# Reading antibody mutations against a cupredoxin

An aspartate at the end of a run of three acidic loop residues stands out at this site, with more carboxylates around it and a nonpolar patch next door. The target is a cupredoxin family copper-binding protein from Alphaproteobacteria, possibly a single domain of it, and the binder is an antibody Fv.

Target sequence: MAGADATAKIDNFTFEPATLTVKTGTTVTWINEDDIPHTVVATNKAFRSKALDTDDKFSFTFTTPGSYEYFCSLHPHMKATVVVQ

Starting antibody: VH: EVQLVESGGDLVKPGGSLKLSCAASGFSSNTLGLSWVRQTPDKRLEWVATIRIKNGKTYYPDTVKGRFTISRDNAKNTLYLQMSSLKSEDTAMYYCTRNNRFGGRSGRTIDYWGQGTSVTVSS VL: NIMMTQSPSSLAVSAGEKVTMNCKSSQSLLESYYNINLLAWYQQKPGQSPKLLIYWASTRYSGVPDRFTGSGSGTDFTLTISSVQTEDLAVYYCHQNMMVRSWTFGGGTKLEIK

The two are predicted to dock like this:
């Protein structure tokens, strides 16, 4: 379980952490802790969640090394990065 | 029935500490959080703290961050506000409030206010 | 922070008259997924705690008389009382509940009955 799973949080119009570094093969799970909906959308289109209401989750498994910028399509100033090594 | 009853307000000197209590019951699955909101002598309303029911996460404005701590004792159905390093600007009526979710949608609205407890910070 | 500005700060009217008061926010309060405005109105009568009047800018809370109407969207909101009653003497506050770390209230509009 450890080392192959990671969690990111959405709270107060912010992705936490702003940069998340994981090993190739890691599944990252986003949890929306805000009281309004958000999305998780990769700028390179590698992943796109549906709208995540309070406590909804979205998971993606990163199988290719690289830097993955992403944002909330409902609030485009909300940005963060997953770095896969 | 929702009940929010505040207590613990007092006259304190600047730099002092005070712990407010709110007996809080009658919540539903739609209750998102409990908050403290204060009303200063000029009648302005200011939010001072929120605790989320589901995960216990707390939130504060910069004006009180580091000085005030909101907490909850689920066994006693009691919400607390621990105040320290009190300033004259903290003089207010302190309300315990409930945040609720209407229509099954996200968002929170204060739908119940207690009667308040008065805090005066004065030399 | 989202700044909330109410106008007028006070007004006095005779019973039966129509009253309009305004609330402006420095940022849009429109939640785009559900298409709802995260703006509430509160009534505080003398000696009492505030009470919820309207939520989502235009939805009356249970038990609120039809003479109270909320309207507006985005940054400009209005509370209208179509025929003021003597029991409506109160201060009215708008409140944005869009950002959990920066909840802000307007400064209030005091309504007096001549």
């Amino acid at each position: 379980m450890a080392g192959a799973d990671a969690t990111a949080k959405i709270d107060n119009f912010t992705f936490e952490p702003a940069t998340l570094t994981v090993k190739t093969g890691t599944t990252v799970t986003w949890i929306n802790e805000d009281d309004i909906p958000h999305t998780v959308v990769a700028t390179n289109k590698a992943f796109r969640s549906k709208a995540l209401d309070t406590d909804d989750k979205f998971s993606f498994t990163f199988t290719t090394p690289g830097s993955y910028e992403y944002f909330c399509s409902l609030h485009p100033h909300m940005k963060a990065t997953v770095v896969v090594q | 029935e929702v009940q929010l009853v505040e207590s613990g307000g007092d006259l304190v000197k600047p730099g002092g500490s005070l712990k407010l209590s709110c007996a809080a019951s009658g919540f539903s699955s739609n209750t998102l959080g409990l908050s403290w909101v204060r009303q200063t002598p000029d009648k302005r309303l200011e939010w001072v703290a929120t605790i989320r029911i589901k995960n216990g996460k707390t939130y504060y404005p910069d004006t009180v961050k580091g000085r005030f701590t909101i907490s909850r004792d689920n066994a006693k159905n009691t919400l607390y506000l621990q105040m320290s390093s009190l300033k004259s600007e903290d003089t207010a009526m302190y309300y315990c409030t409930r945040n609720n979710r209407f229509g099954g949608r996200s968002g929170r609205t204060i739908d119940y206010w207690g009667q308040g407890t008065s805090v005066t910070v004065s030399s | 922070n989202i700044m909330m500005t109410q106008s007028p700060s006070s007004l006095a009217v005779s019973a039966g008259e129509k009253v309009t008061m305004n609330c402006k926010s420095s940022q849009s309060l429109l939640e785009s997924y559900y298409n709802i405005n995260l703006l509430a109105w509160y009534q505080q009568k003398p000696g009492q705690s505030p009470k919820l009047l309207i939520y989502w800018a235009s939805t009356r809370y249970s038990g609120v008389p039809d003479r109270f109407t909320g309207s507006g969207s985005g940054t400009d909101f209005t509370l209208t009382i179509s025929s003021v009653q003597t029991e409506d003497l109160a201060v009215y506050y708008c409140h944005q509940n869009m950002m959990v770390r920066s909840w802000t209230f307007g400064g209030g509009t005091k309504l007096e009955i001549k």

Every structure and binding effect described here is computed, not measured. Numbering runs sequentially along each chain shown, without an antibody numbering scheme.

That aspartate is target D35. At the start it pairs with heavy-chain R52 and R108, while light-chain loops cover target F13, I36 and P37. Each variant is built on and compared with the reference, the best design so far, beginning with the starting antibody.

## Heavy-chain Y59H and light-chain Y33N

Does this pair of mutations help or hurt?

Prediction: It hurts badly, and the reference stays.

Heavy-chain Y59 hydrogen-bonds to target D11, and light-chain Y33 rests against target P37 and A51. The variant cannot be placed reliably, so its contacts are unknown. Shorter side chains may leave both surfaces uncovered.

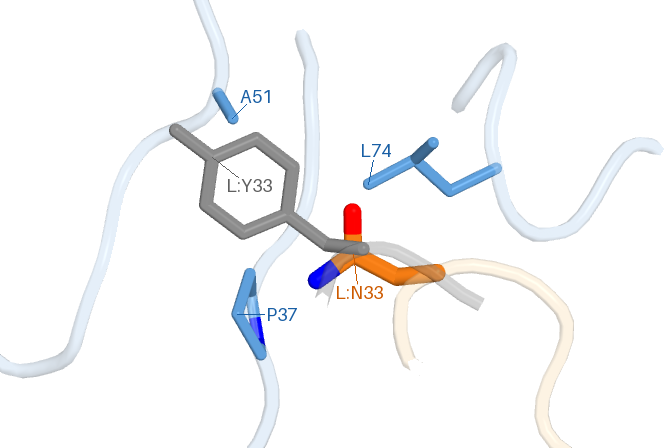
Light-chain Y33N is shown near target P37, A51 and L74, with the old side chain gray, the new one orange and target residues blue. Each close-up shows one of several predicted models, with close polar atoms joined by dashes; the text counts only contacts that most of the models share.

## Heavy-chain R108P and light-chain V100R

Is this variant worth synthesizing if the goal is tighter binding?

Prediction: Yes, likely worth it, and it becomes the reference.

Light-chain V100 in CDR-L3 only grazes target N12 and D34. Arginine there forms salt bridges with target D11, D34 and D35 and hydrogen-bonds to the E33 backbone. Heavy-chain P108 still lies against target D35 but gives up its predecessor's salt bridge. Arginine's broad, charged tip plausibly suits the acidic cluster, though neither mutation is tested alone.

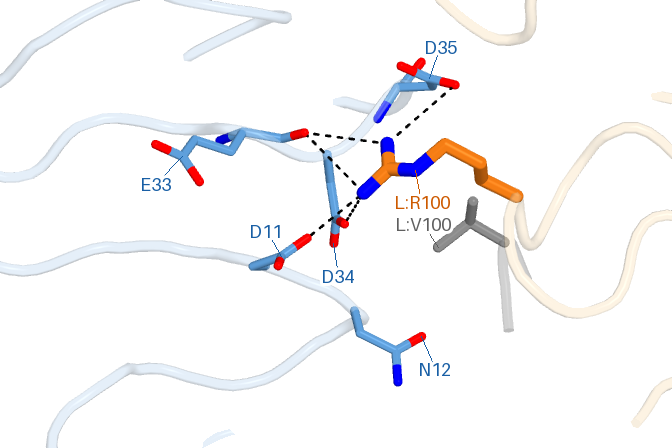
Light-chain V100R is shown with target D11, N12, E33, D34 and D35.

## Heavy-chain L32R/P108W and light-chain S32K/L38Y

Is this variant a weaker or stronger partner for the target?

Prediction: Weaker, it appears, so it is set aside.

Heavy-chain W108 adds contact with target T54, and light-chain Y38 settles against target I36. Neither new positive side chain finds a lasting partner, and heavy-chain R52 loses its bonds to target E33 and D35. The extra bulk may disturb neighboring residues more than it adds useful packing.

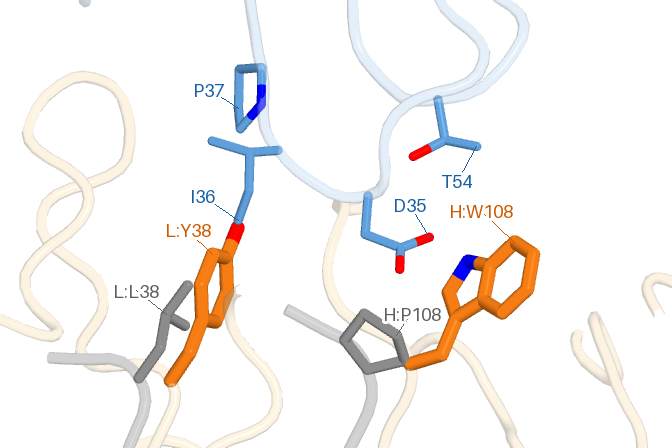
Heavy-chain P108W and light-chain L38Y are shown with target D35, I36, P37 and T54.

## Heavy-chain L32A and light-chain Y34L

If these mutations were made, would you call the result a stronger or weaker binder?

Prediction: Weaker, and the reference is unchanged.

Light-chain Y34 in CDR-L1 lies against target P37 and hydrogen-bonds to D53. Leucine keeps the packing but has no hydroxyl to offer, a plausible cost. Heavy-chain A32 loses only glancing contacts, while heavy-chain R52 lets go of target D35.

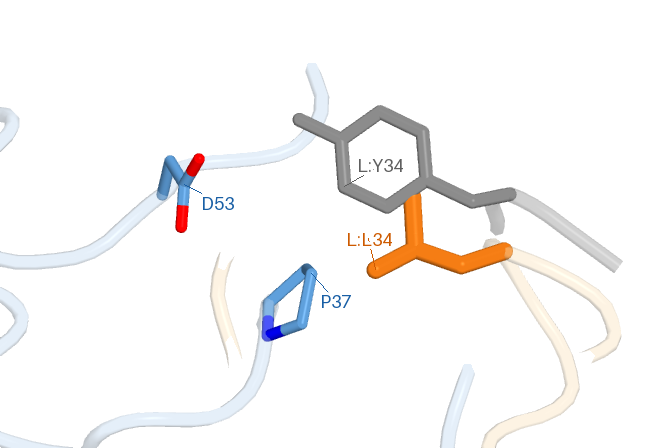
Light-chain Y34L is shown with target P37 and D53.

## Heavy-chain R52K and light-chain E31R

Should you expect these mutations to boost binding?

Prediction: No, expect a steep decline, so neither is kept.

The antibody adopts a different pose. Heavy-chain K52 pairs with target D53, whereas arginine engaged E33, D35 and D55. Light-chain R31 leaves target I36 and P37 for N12, F13, D34 and D35. The new salt bridges apparently fail to make up for the lost arrangement.

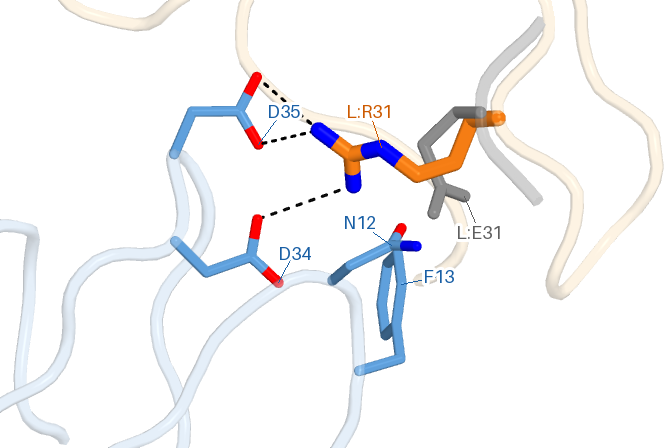
Light-chain E31R is shown with target N12, F13, D34 and D35, the old binder laid onto the new pose.

## Heavy-chain R101L and light-chain Y34V

Do these substitutions help or hurt?

Prediction: They hurt severely and are dropped.

No dependable pose emerges. In the reference, heavy-chain R101 only brushes target D53 and T54, while light-chain Y34 contacts P37 and D53. Removing both a positive charge and a hydrogen-bond donor near target D53 may be the trouble.

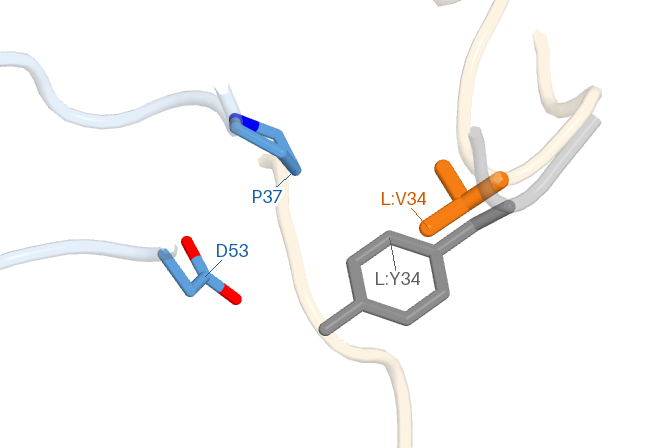
Light-chain Y34V is shown with target P37 and D53, the variant laid onto the earlier design's pose.

## Heavy-chain L32Y and light-chain M98L/R101T/W103R

For tighter binding, is this variant worth making?

Prediction: Yes, probably, and it takes over as the reference.

In light-chain CDR-L3, L98 firms up a marginal contact with target F13 and I36, and R103 gains a salt bridge to D35. Light-chain T101 trades a salt bridge with target D11 for a hydrogen bond to N12. Heavy-chain Y32 makes no lasting contact. Heavy-chain K54 regains its salt bridge to target D55 as R52 releases E33 and D35. Better matching of nonpolar and charged surfaces may explain the gain, but no single mutation can be credited.

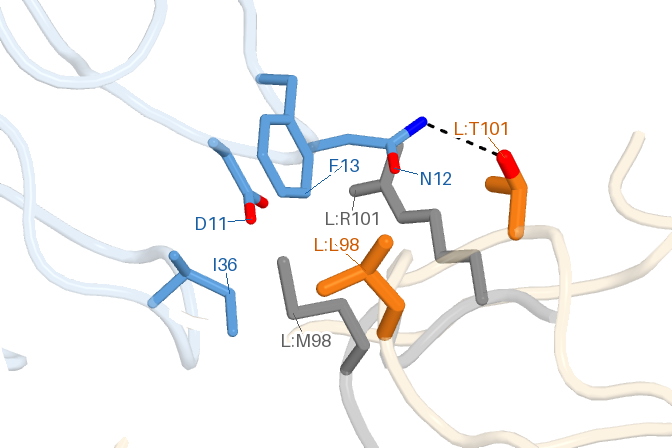
Light-chain R101T and M98L are shown with target D11, N12, F13 and I36.

## Heavy-chain K57S/R101Y

Do these mutations make a weaker or stronger partner?

Prediction: Much weaker, it appears, and the reference holds.

Heavy-chain K57 in CDR-H2 bridges target D11 and E33, and heavy-chain R101 in CDR-H3 now pairs with D35. Serine falls out of contact, and tyrosine only skims D35. Losing these positive charges against an acidic surface is the likely cause.

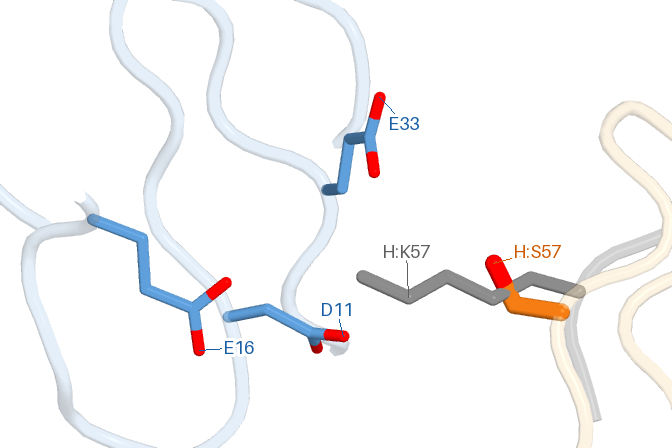
Heavy-chain K57S is shown with target D11, E16 and E33.

## Heavy-chain Y59R/P108T and light-chain S32L/Y34V

With these changes, would you call the antibody a stronger or weaker binder?

Prediction: Far weaker, so none carries forward.

The changes replace the tyrosines bonded to target D11 and D53, the proline against D35 and a serine near L74. Arginine might seem a natural partner for D11, but the model finds no trustworthy pose, and the individual effects cannot be separated.

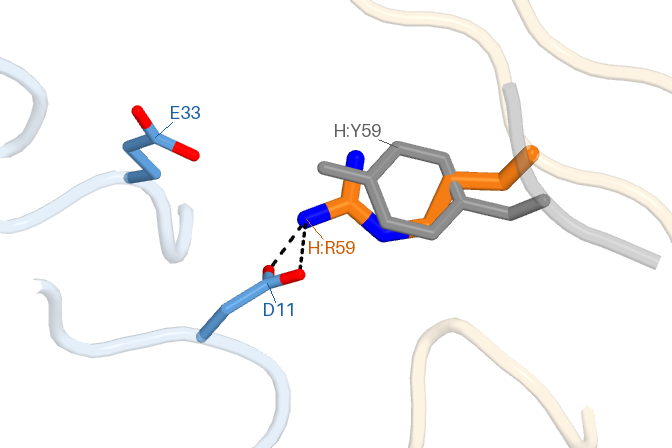
Heavy-chain Y59R is shown with target D11 and E33.

## Light-chain L98E/R100K

Should you expect a boost from this pair?

Prediction: No, expect a large drop, and the reference remains.

The pose shifts. Light-chain K100 keeps the salt bridge to target D11 and contact with N12, but loses arginine's links to E33, D34 and D35. Light-chain E98 touches target F13 but no longer I36. Lysine probably cannot span the cluster as arginine does, and glutamate brings charge to a nonpolar patch.

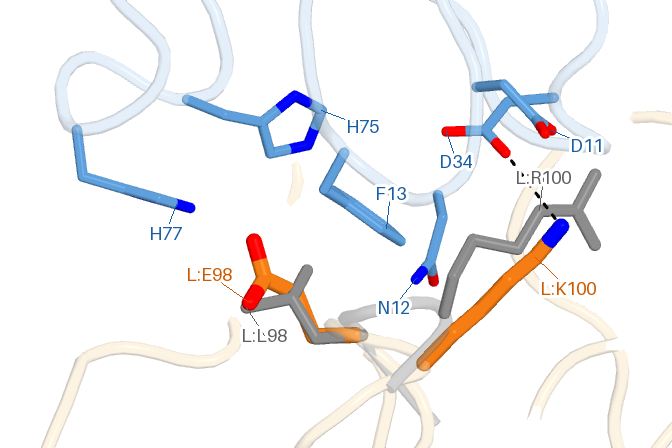
Light-chain R100K and L98E are shown with target D11, N12, F13, D34, H75 and H77, the old binder laid onto the new pose.

## Light-chain Y33F/Y34R/L98M/T101A

Does this set help or hurt?

Prediction: It hurts greatly and is discarded.

The variant has no reliable placement. It removes the light-chain hydroxyls at 34 and 101, where the reference bonds to target D53 and N12, and alters the residues covering F13, I36, P37 and L74. Several modest losses may add up.

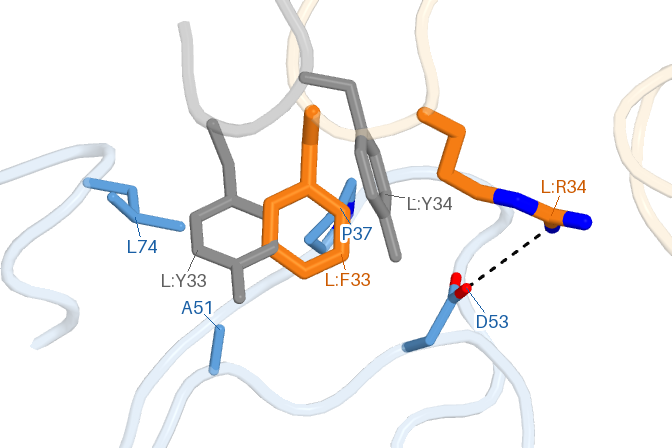
Light-chain Y33F and Y34R are shown with target P37, A51, D53 and L74.

## Heavy-chain G107S and light-chain L38I

Would this variant merit synthesis as a tighter binder?

Prediction: Yes, it likely would, and it is the new reference.

Heavy-chain S107 keeps glycine's backbone-to-backbone hydrogen bond with target D35, while light-chain I38 loses a faint contact with I36. These contacts do not explain the gain. Serine might steady CDR-H3, being less flexible than glycine.

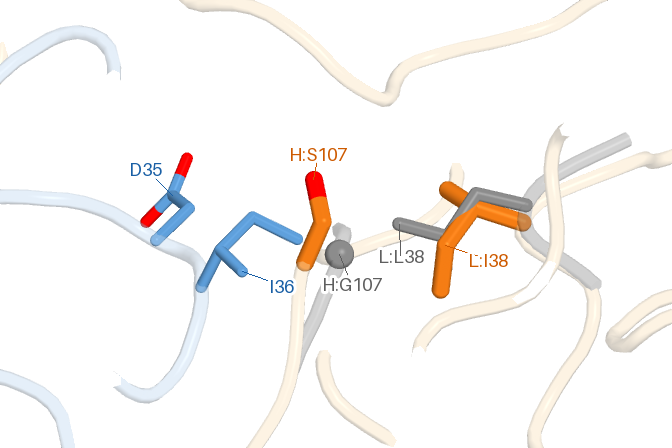
Heavy-chain G107S and light-chain L38I are shown with target D35 and I36.

## Heavy-chain I53S and light-chain Y61A

Is the resulting antibody a weaker or stronger partner?

Prediction: Apparently weaker, leaving the reference in place.

Neither position holds on to the target before or after. However, heavy-chain K54 loses its packing against target D55, and heavy-chain R105 its salt bridge to D53. The larger side chains may support the binding loops indirectly.

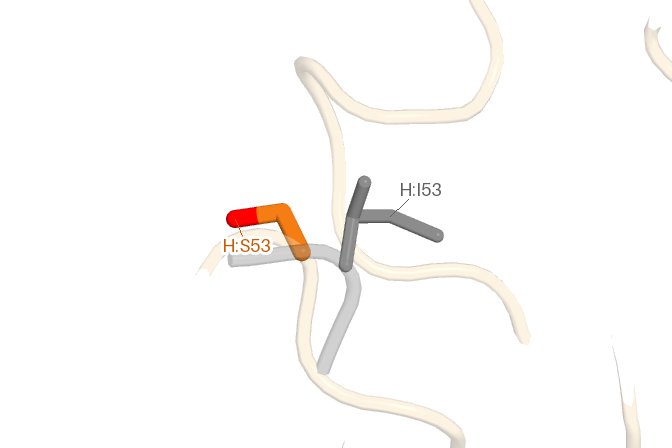
Heavy-chain I53S is shown with no target residue close enough to draw.

## Heavy-chain N55S and light-chain Y61A

Would you call this combination a stronger or weaker binder?

Prediction: Weaker, so it is not adopted.

Heavy-chain N55 lightly touches target E33, and serine drifts away. Light-chain position 61 stays out of contact. Heavy-chain R52 gains packing against target E33, but K54 loses its hold on D55, suggesting a subtle rearrangement of CDR-H2.

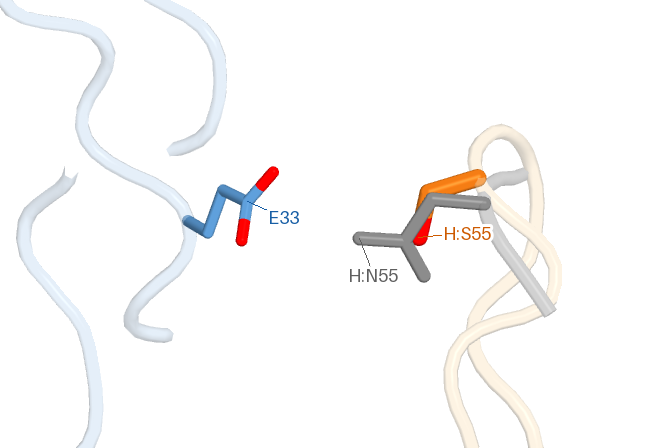
Heavy-chain N55S is shown with target E33.

## Heavy-chain S29F/N55S

Should you expect these changes to improve binding?

Prediction: No, expect a decline, and the reference stands.

Heavy-chain position 29 stays clear of the target with either residue, and S55 grazes target E33 as asparagine does. Heavy-chain K54 again loses packing against target D55. That recurrence hints that asparagine helps shape CDR-H2, although N55S is never tested alone.

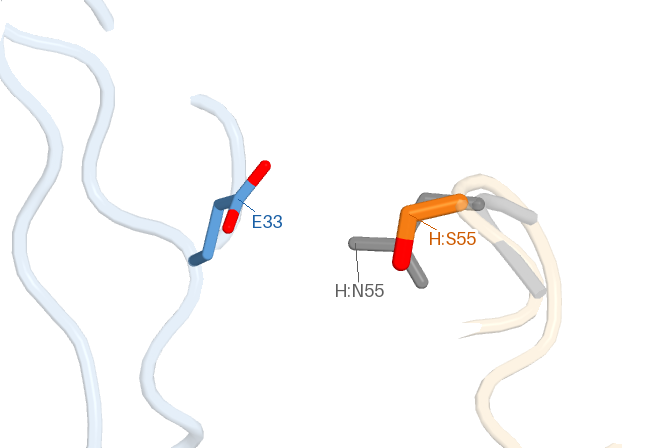
Heavy-chain N55S is shown beside target E33.

## Heavy-chain N55S/S107G and light-chain R100T/T101S

Does this combination help or hurt?

Prediction: It hurts considerably and is not kept.

Light-chain T100 hydrogen-bonds to target D34 and D35, but arginine's salt bridges are gone. Light-chain S101 still bonds to target N12, and heavy-chain S55 still brushes E33. Heavy-chain G107 loses the backbone bond to target D35, while heavy-chain R52 swings from D55 toward D11, E33 and D35. A short, neutral residue at light-chain 100 probably serves the cluster poorly.

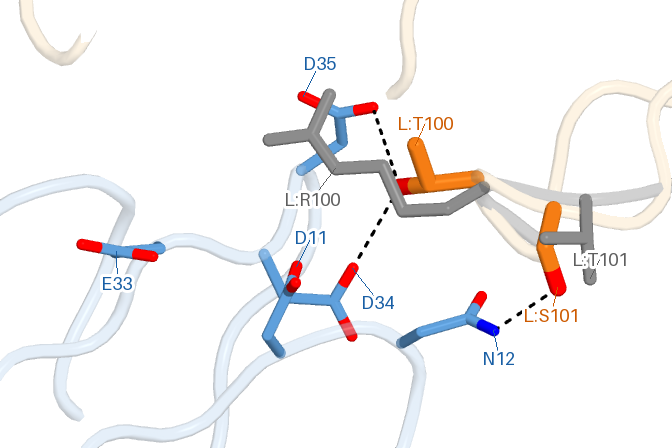
Light-chain R100T and T101S are shown with target D11, N12, E33, D34 and D35.

## Heavy-chain R101T/R105Y/S107K and light-chain Y34F

Is this variant worth synthesizing for a tighter grip?

Prediction: No, it probably binds far worse, and the reference stays.

No convincing pose is found. The heavy-chain arginines paired with target D35 and D53 disappear, as does the light-chain hydroxyl bonded to D53. Lysine at heavy-chain 107, where the backbone meets target D35, apparently cannot compensate.

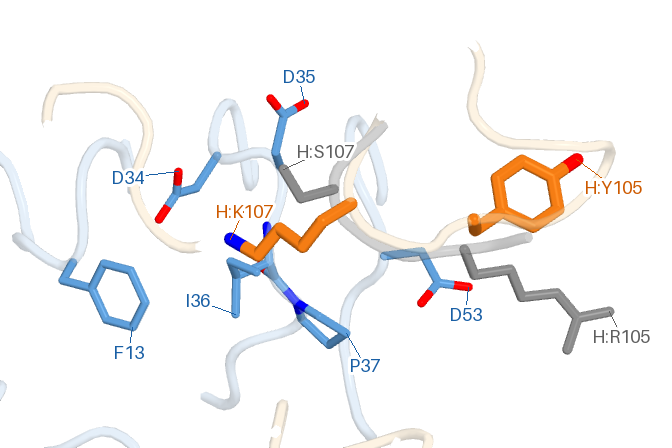
Heavy-chain R105Y and S107K are shown with target F13, D34, D35, I36, P37 and D53, the variant laid onto the earlier design's pose.

## What this target wants from a binder

The best design carries heavy-chain L32Y/G107S/R108P and light-chain L38I/M98L/V100R/R101T/W103R. It is predicted to bind far better than the start, with moderate confidence in the modelled interface.

Final antibody: VH: EVQLVESGGDLVKPGGSLKLSCAASGFSSNTYGLSWVRQTPDKRLEWVATIRIKNGKTYYPDTVKGRFTISRDNAKNTLYLQMSSLKSEDTAMYYCTRNNRFGGRSSPTIDYWGQGTSVTVSS VL: NIMMTQSPSSLAVSAGEKVTMNCKSSQSLLESYYNINILAWYQQKPGQSPKLLIYWASTRYSGVPDRFTGSGSGTDFTLTISSVQTEDLAVYYCHQNLMRTSRTFGGGTKLEIK

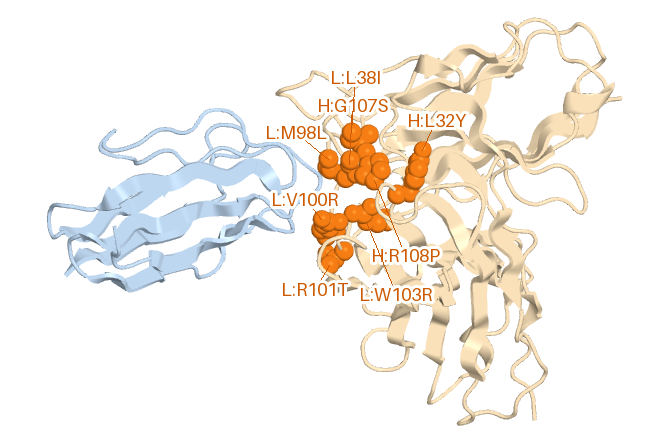
The final complex is shown with the target pale blue, the binder pale orange and side chains that differ from the start as orange spheres.

The predictions favor well-placed positive charge. Light-chain R100 spans target D11, D34 and D35, joined at D35 by light-chain R103 and heavy-chain R101. Heavy-chain K57 meets target D11 and E33, heavy-chain R105 meets D53, and heavy-chain R52 and K54 meet D55.

They also favor tyrosines at heavy-chain 59 and light-chain 34, hydrogen-bonding to target D11 and D53 respectively. Light-chain L98 and M99 give nonpolar cover to target F13, light-chain Y33 covers P37, A51 and L74, and a small heavy-chain residue 107 bonds to the D35 backbone.

Since mutations always come in groups, the cautions are inferences. The predictions argue against replacing light-chain R100, even with lysine, removing those tyrosines, putting charge against target F13 and I36, adding positive residues indiscriminately, or trimming side chains that may support the loops.